Side-chain substitutions in a minibinder against a DUF3077 protein

The target is a DUF3077 domain-containing protein from Gammaproteobacteria.

Target sequence: MEKLKVDSELLKELVTAACKTAFRHRGSDHEPYVLGQLEATANMAYVLAAGNGNDELELLCQQLALDALDRFTDICGEVRPGSPRSNLTSSP

Starting minibinder: MSEEQEKLIEEIAERLSEIYVEIAFKYKIDGRELYRRIQKKFFEEMEKSEDPEAVGLIHLKTVDKLNDKILERLEAQ

Modelled complex:
């Protein structure tokens, strides 16, 4: 009949759960598994979100996939290892 | 998505997650490598599929169930 269309709320739930799990296990012996899960989840959710035209979710998933490749994401708000900082000192 | 489609997708994801957890521990596959190999296979299957969103959803649910099984196995050690 009609092709499957994945609900954007489900995509967000799965990505969020993977992100929380990765943050919970950071620095542990489980870290490779939870980062692998987050990367795989965010990459696939990004592809499906792009197909749904959900720009906000697409951007979120893309950011999480890139951060999982290197580090945890700051979207969880608790860990930002290797976060870039400004090379310039700002003054008022 | 129909209720029967959703149930089938859940059953496929459950079965695949059972297979992958056994492979991961039998061959001691690195955690990042495990998920990257799974992702590659699912993207390849999406390219061949008439319903790539169904394949993508199966991938998402498989990865979610797999990680639960992996963490349970690691805790039981």
């Amino acid at each position: 009949m009609e092709k499957l269309k994945v609900d954007s709320e489900l995509l967000k739930e799965l990505v969020t759960a993977a992100c929380k799990t990765a943050f919970r296990h950071r620095g542990s012996d489980h870290e490779p598994y939870v980062l692998g899960q987050l990367e795989a989840t965010a990459n696939m959710a990004y592809v499906l979100a792009a197909g749904n035209g959900n720009d906000e979710l697409e951007l979120l998933c893309q950011q999480l996939a890139l951060d999982a490749l290197d580090r945890f994401t700051d979207i969880c708000g608790e860990v930002r290892p290797g976060s870039p900082r400004s090379n310039l000192t700002s003054s008022p | 998505m129909s209720e029967e489609q959703e149930k089938l997708i859940e059953e496929i994801a459950e079965r695949l997650s059972e297979i992958y957890v056994e492979i991961a521990f039998k061959y001691k596959i690195d955690g990042r490598e495990l998920y990257r190999r799974i992702q590659k296979k699912f993207f390849e299957e999406m390219e061949k599929s008439e319903d790539p969103e169904a394949v993508g959803l199966i991938h998402l649910k498989t990865v979610d169930k797999l990680n639960d099984k992996i963490l349970e196995r690691l805790e039981a050690q």

All structures and binding effects described here are predicted by computer, and none is measured.

Problem: The starting design is the first reference. Its Ile9 grazes target Leu4, and its Asp64 grazes target Leu14 and Gln37. What do I9K and D64E do?

Solution: The candidate ranks lower. Glu64 keeps the faint contacts, while Lys9 makes no lasting one. Binder Met1 and Ala54 leave target Leu4, suggesting a looser hold on the target's N-terminal loop.

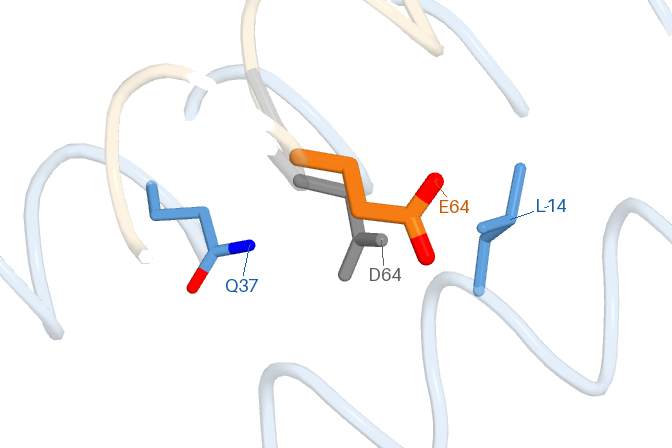
D64E beside target Leu14 and Gln37, with the old side chain gray, the new one orange and target residues blue. Here and below, any dashes link polar atoms that lie close in one sampled model; the text counts only contacts that most of the models share.

Problem: Binder His59 rests on target Met44, and Asp64 lies farther along the same third helix. How do H59I and D64H fare?

Solution: They are predicted to weaken binding. Ile59 still meets target Met44 and His64 settles against target Leu14, but losses along the second helix may outweigh this, including binder Arg36's salt bridge to target Glu39.

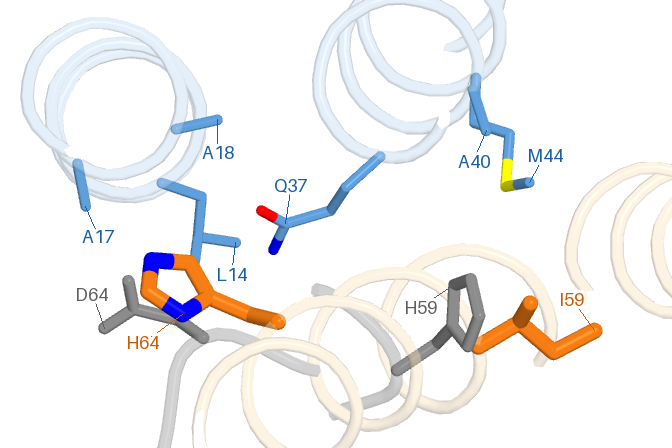
H59I and D64H near target Leu14, Gln37 and Met44.

Problem: In a binder loop, Glu50's backbone hydrogen-bonds to target Lys3, while third-helix Leu74 leans on target His30 and Tyr33. What follows from E50Q and L74S?

Solution: This candidate ranks far lower and cannot be placed reliably on the target. Glutamine retains the backbone atoms, so losing leucine's nonpolar bulk is the likelier, though unproven, cause.

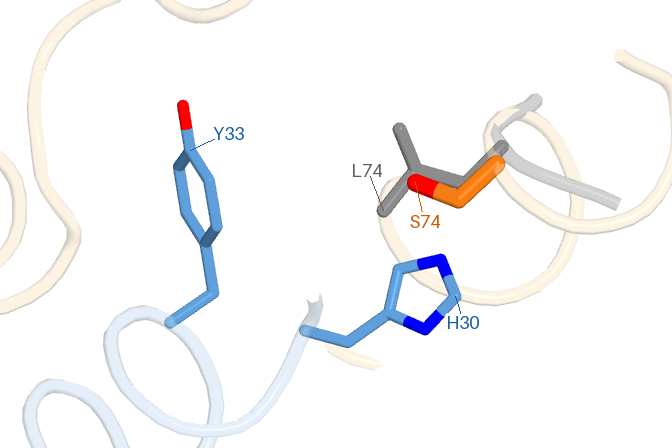
L74S beside target His30 and Tyr33.

Problem: Third-helix Leu60 nestles among target Leu14, Thr41 and Met44, while its neighbor Lys61 has no steady partner. What about L60V and K61T?

Solution: Predicted binding weakens sharply, and no dependable complex emerges. Valine may be too short for this patch, and both new residues are beta-branched, which helices tend to disfavor.

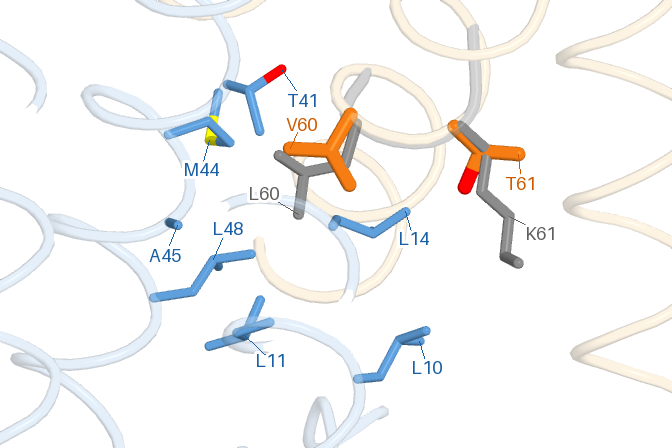
L60V and K61T overlaid on the reference pose, near target Leu14, Thr41 and Met44.

Problem: On the second helix, Arg32 forms a salt bridge with target Glu39, and Gln39 hydrogen-bonds to target Asn43. How do R32F and Q39S compare?

Solution: The candidate ranks far higher and becomes the reference. Phe32 lies against target Leu35, Gly36, Glu39, Ala68, Leu69 and Phe72, whereas Ser39 only brushes target Ala40. Covering this largely nonpolar patch with a ring plausibly outweighs the lost polar bonds, although the substitutions are not tested separately.

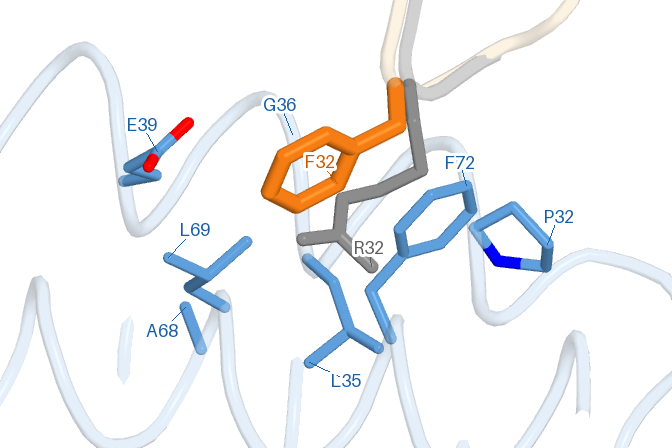
R32F among target Leu35, Gly36, Glu39, Leu69 and Phe72.

Problem: Binder loop residue Glu30's position starts as Asp30, which skims target Phe72, and binder Asp64 skims target Gln37. What happens with D30E and D64K?

Solution: The pair is predicted to strengthen binding, making this the new reference. Glu30 still skims target Phe72, Lys64 lightly touches target Leu14 and Gln37, and binder Phe32 loses target Ala68. These contacts do not explain the gain.

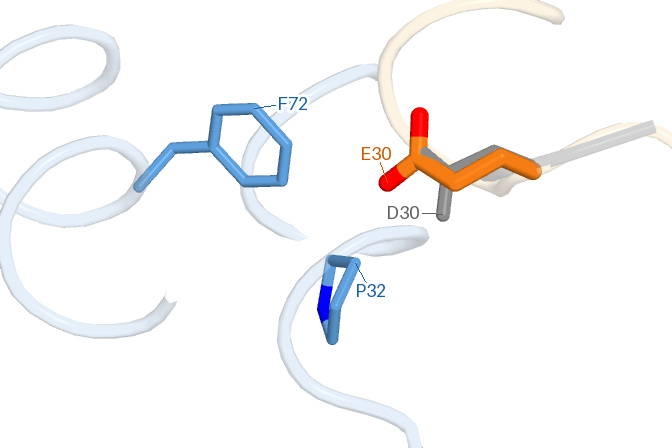
D30E near target Pro32 and Phe72.

Problem: Binder Phe32 covers the patch around target Leu35 and Leu69, and Phe43, on the same helix, meets target Met44 and Val47. Where do F32I and F43E rank?

Solution: They rank far lower, with no trustworthy bound arrangement. Removing both rings probably costs nonpolar contact, and glutamate would put a charge against a greasy surface.

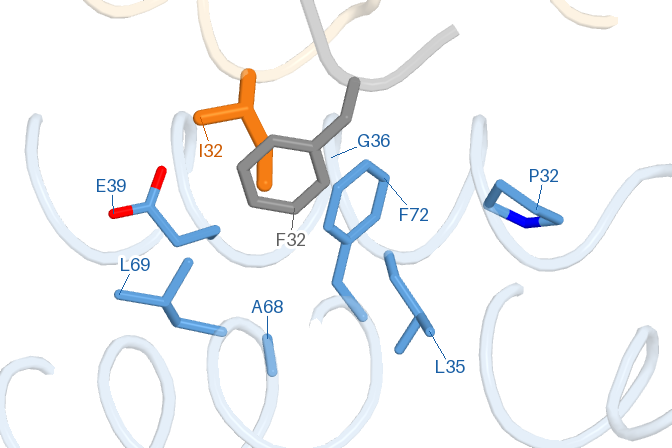
F32I among target Leu35, Leu69 and Phe72.

Problem: In the second helix, Arg36 pairs with target Glu39 and Met46 touches target Met44. Do R36Q and M46F change things?

Solution: Predicted binding is about the same, so the reference stays. Phe46 adds target Val47 and Leu48, but Gln36 gives up the salt bridge and binder Asp51 loses its hydrogen bond to target Leu4. Gains and losses may cancel.

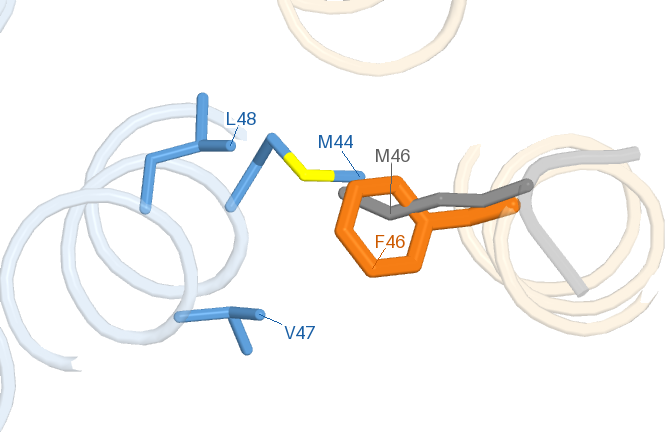
M46F beside target Met44, Val47 and Leu48.

Problem: Third-helix Asn67 hydrogen-bonds to target Gln37, and binder Phe32 occupies its nonpolar patch. What comes of F32R with N67M?

Solution: A large weakening of binding is predicted. Arg32 regains the salt bridge to target Glu39 and reaches target Leu69 and Phe72, but not Leu35 or Gly36. Met67 lies along target Tyr33, Val34 and Gln37 without the hydrogen bond. Either loss could matter.

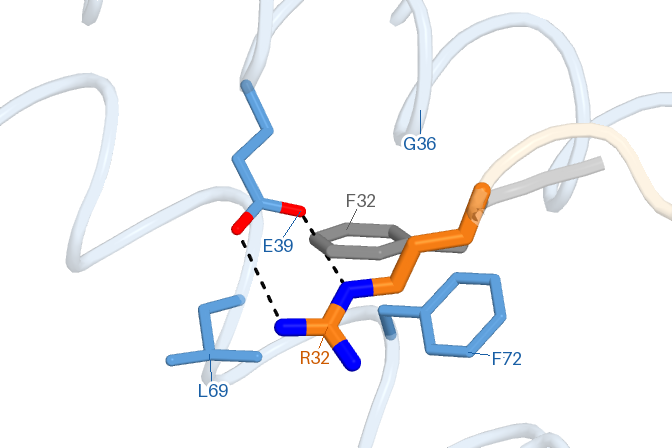
F32R near target Glu39, Leu69 and Phe72, with the reference binder overlaid on the new pose.

Problem: From the same Phe32 and Asn67 contacts, what if F32R comes with N67D?

Solution: This candidate also ranks far lower. Arg32 retains only target Phe72, and Asp67 touches target Val34 and Gln37 without a hydrogen bond. The ring and the bond again disappear together, so their contributions remain entangled.

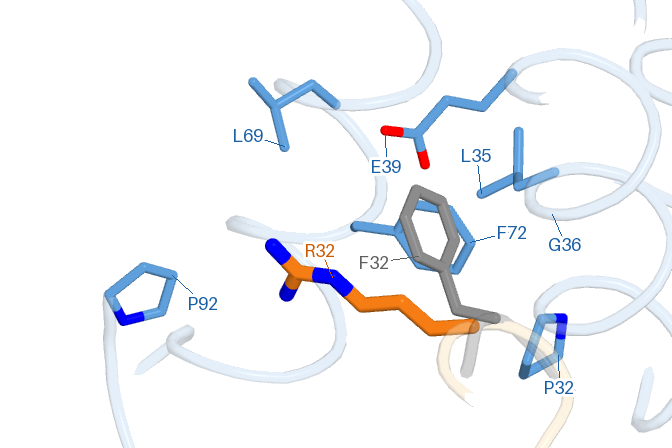
F32R among target Leu35, Glu39 and Phe72.

Problem: Third-helix Gly56 makes slight contact with target Met44 and Leu48, a turn from where Leu60 meets target Leu14, Thr41 and Met44. How do G56Q and L60T do?

Solution: They are predicted to weaken binding greatly, leaving the binder's placement uncertain. Glutamine may crowd a tight spot, while threonine is shorter and more polar than leucine.

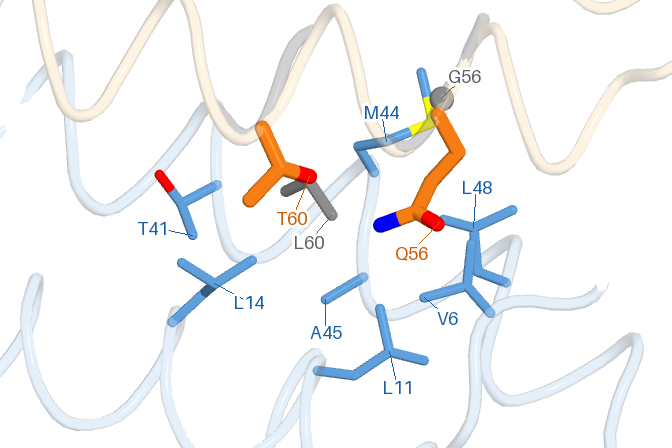
G56Q and L60T overlaid on the reference pose, near target Leu14, Met44 and Leu48.

Problem: Binder Glu30 grazes target Phe72, and binder Gly56 faces target Met44 and Leu48. What is the effect of E30L and G56W?

Solution: The candidate ranks much lower, and no convincing complex forms. As with glutamine, position 56 may lack room for the side chain, though E30L could contribute.

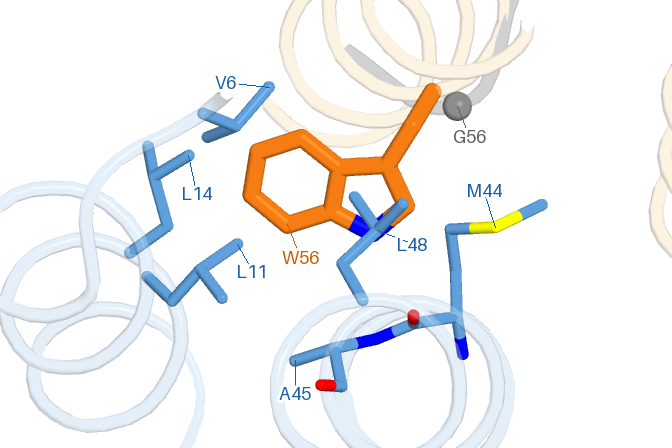
G56W overlaid on the reference pose, near target Met44, Ala45 and Leu48.

Problem: Binder Glu30 borders target Phe72, part of the patch under binder Phe32. How does the design respond to E30K and F32L?

Solution: It ranks far lower. Lys30 brushes target Tyr33, and Leu32 keeps target Glu39 and Phe72 but loses Leu35, Gly36 and Leu69. This suggests that the patch needs a broad side chain as well as a hydrophobic one.

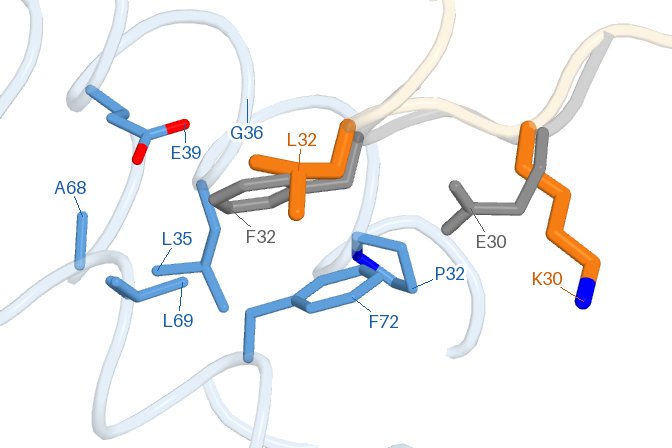
E30K and F32L near target Leu35, Glu39, Leu69 and Phe72.

Problem: Second-helix Tyr35 lies on target Tyr33, Gly36 and Gln37, and binder His59 on target Ala40 and Met44. What do Y35W and H59F bring?

Solution: Binding is predicted to weaken substantially. Phe59 keeps histidine's partners, and Trp35 hydrogen-bonds to the backbone of target Tyr33, but binder Asn67 loses its bond to target Gln37. The larger indole may disturb the local fit.

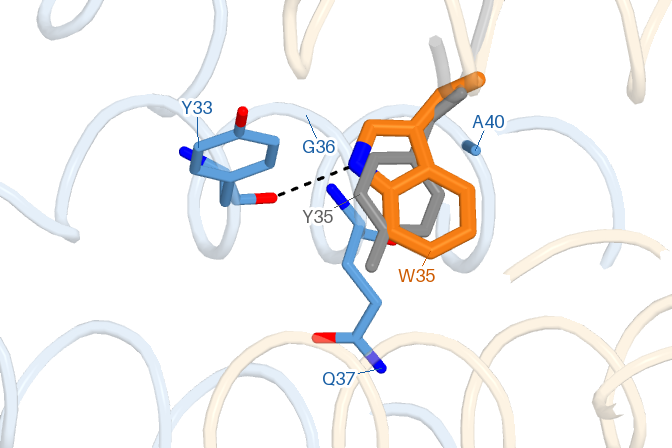
Y35W beside target Tyr33, Gly36 and Gln37.

Problem: Early in the third helix, Glu53 has a salt bridge to target Lys5, a hydrogen bond to target Val6's backbone and contact with target Leu48. Near the other end, Leu74 meets target His30. What about E53W and L74T?

Solution: The pair ranks far lower. Thr74 adds a hydrogen bond to target His30, but Trp53 keeps only target Leu48, and binder Met1 and Asp51 lose contacts with the target's N-terminal loop. Releasing that loop is a likely cost.

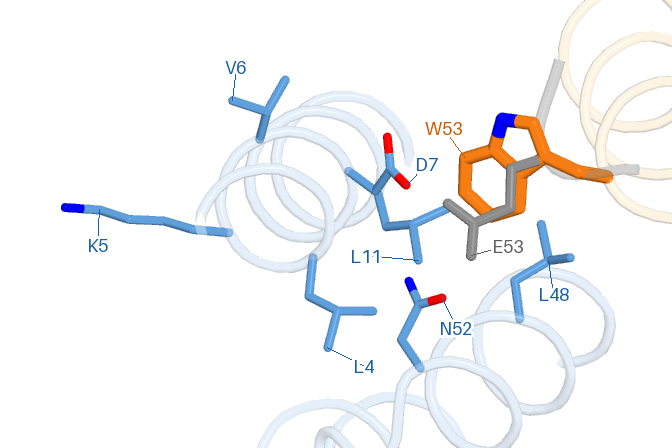
E53W near target Lys5, Val6 and Leu48.

Problem: With binder Tyr35 against target Gly36 and Gln37, and binder Glu53 paired with target Lys5, how do Y35W and E53Q fare?

Solution: Predicted binding is much weaker. Trp35 again bonds to target Tyr33's backbone, and Gln53 bonds to the backbones of target Val6 and Leu48 but forms no salt bridge. The missing charge, tryptophan's bulk or both may be responsible.

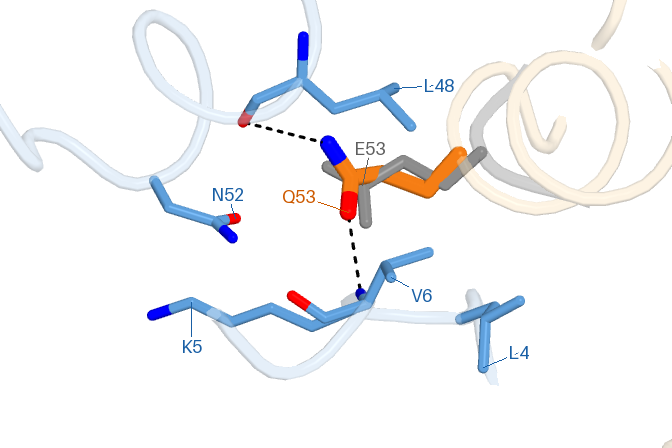
E53Q near target Leu4, Lys5, Val6 and Leu48.

Problem: Binder Phe32 spans the patch from target Leu35 to Phe72, and binder His59 touches target Ala40 and Met44. Where do F32V and H59R land?

Solution: The candidate ranks far lower and has no reliable docked position. Valine probably covers too little surface, and arginine brings a charge to nonpolar neighbors.

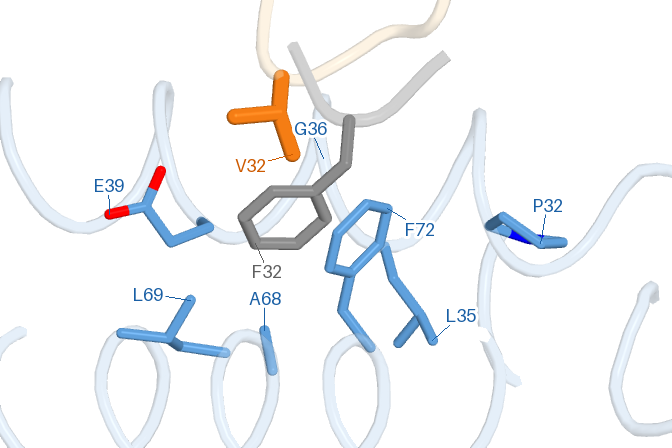
F32V among target Leu35, Gly36, Leu69 and Phe72.

The best design carries R32F, Q39S, D30E and D64K. It ranks far higher than the start, and its interface is predicted with confidence.

Final sequence: MSEEQEKLIEEIAERLSEIYVEIAFKYKIEGFELYRRISKKFFEEMEKSEDPEAVGLIHLKTVKKLNDKILERLEAQ

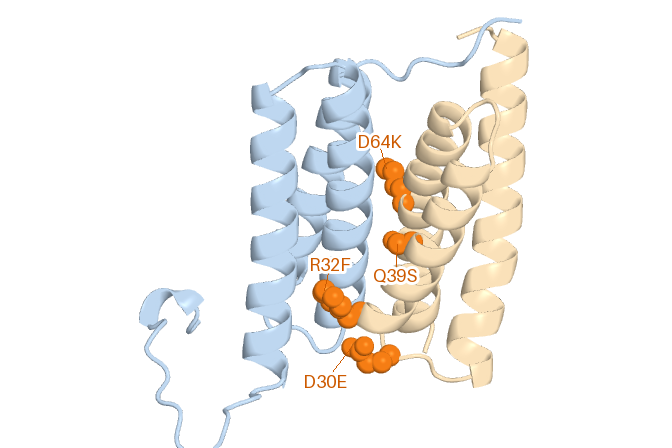
The final complex, with the target pale blue, the binder pale orange and the substituted side chains as orange spheres.

Because substitutions come in pairs, lessons about single positions are inferences. Most consistently, the predictions favor phenylalanine at binder position 32, over target Leu35, Gly36, Leu69 and Phe72. They also favor nonpolar Phe43 and Leu60 around target Met44, tiny Gly56 nearby, and Leu74 against target His30. Among polar contacts, they favor keeping binder Glu53 paired with target Lys5 and binder Asn67 bonded to target Gln37. Binder Glu30 and Lys64 are favored together, for unclear reasons.

On the binder, the predictions argue against aliphatic or charged replacements for Phe32, shortening Leu60, adding bulk at 56, tryptophan at 35, and new charges facing target Met44.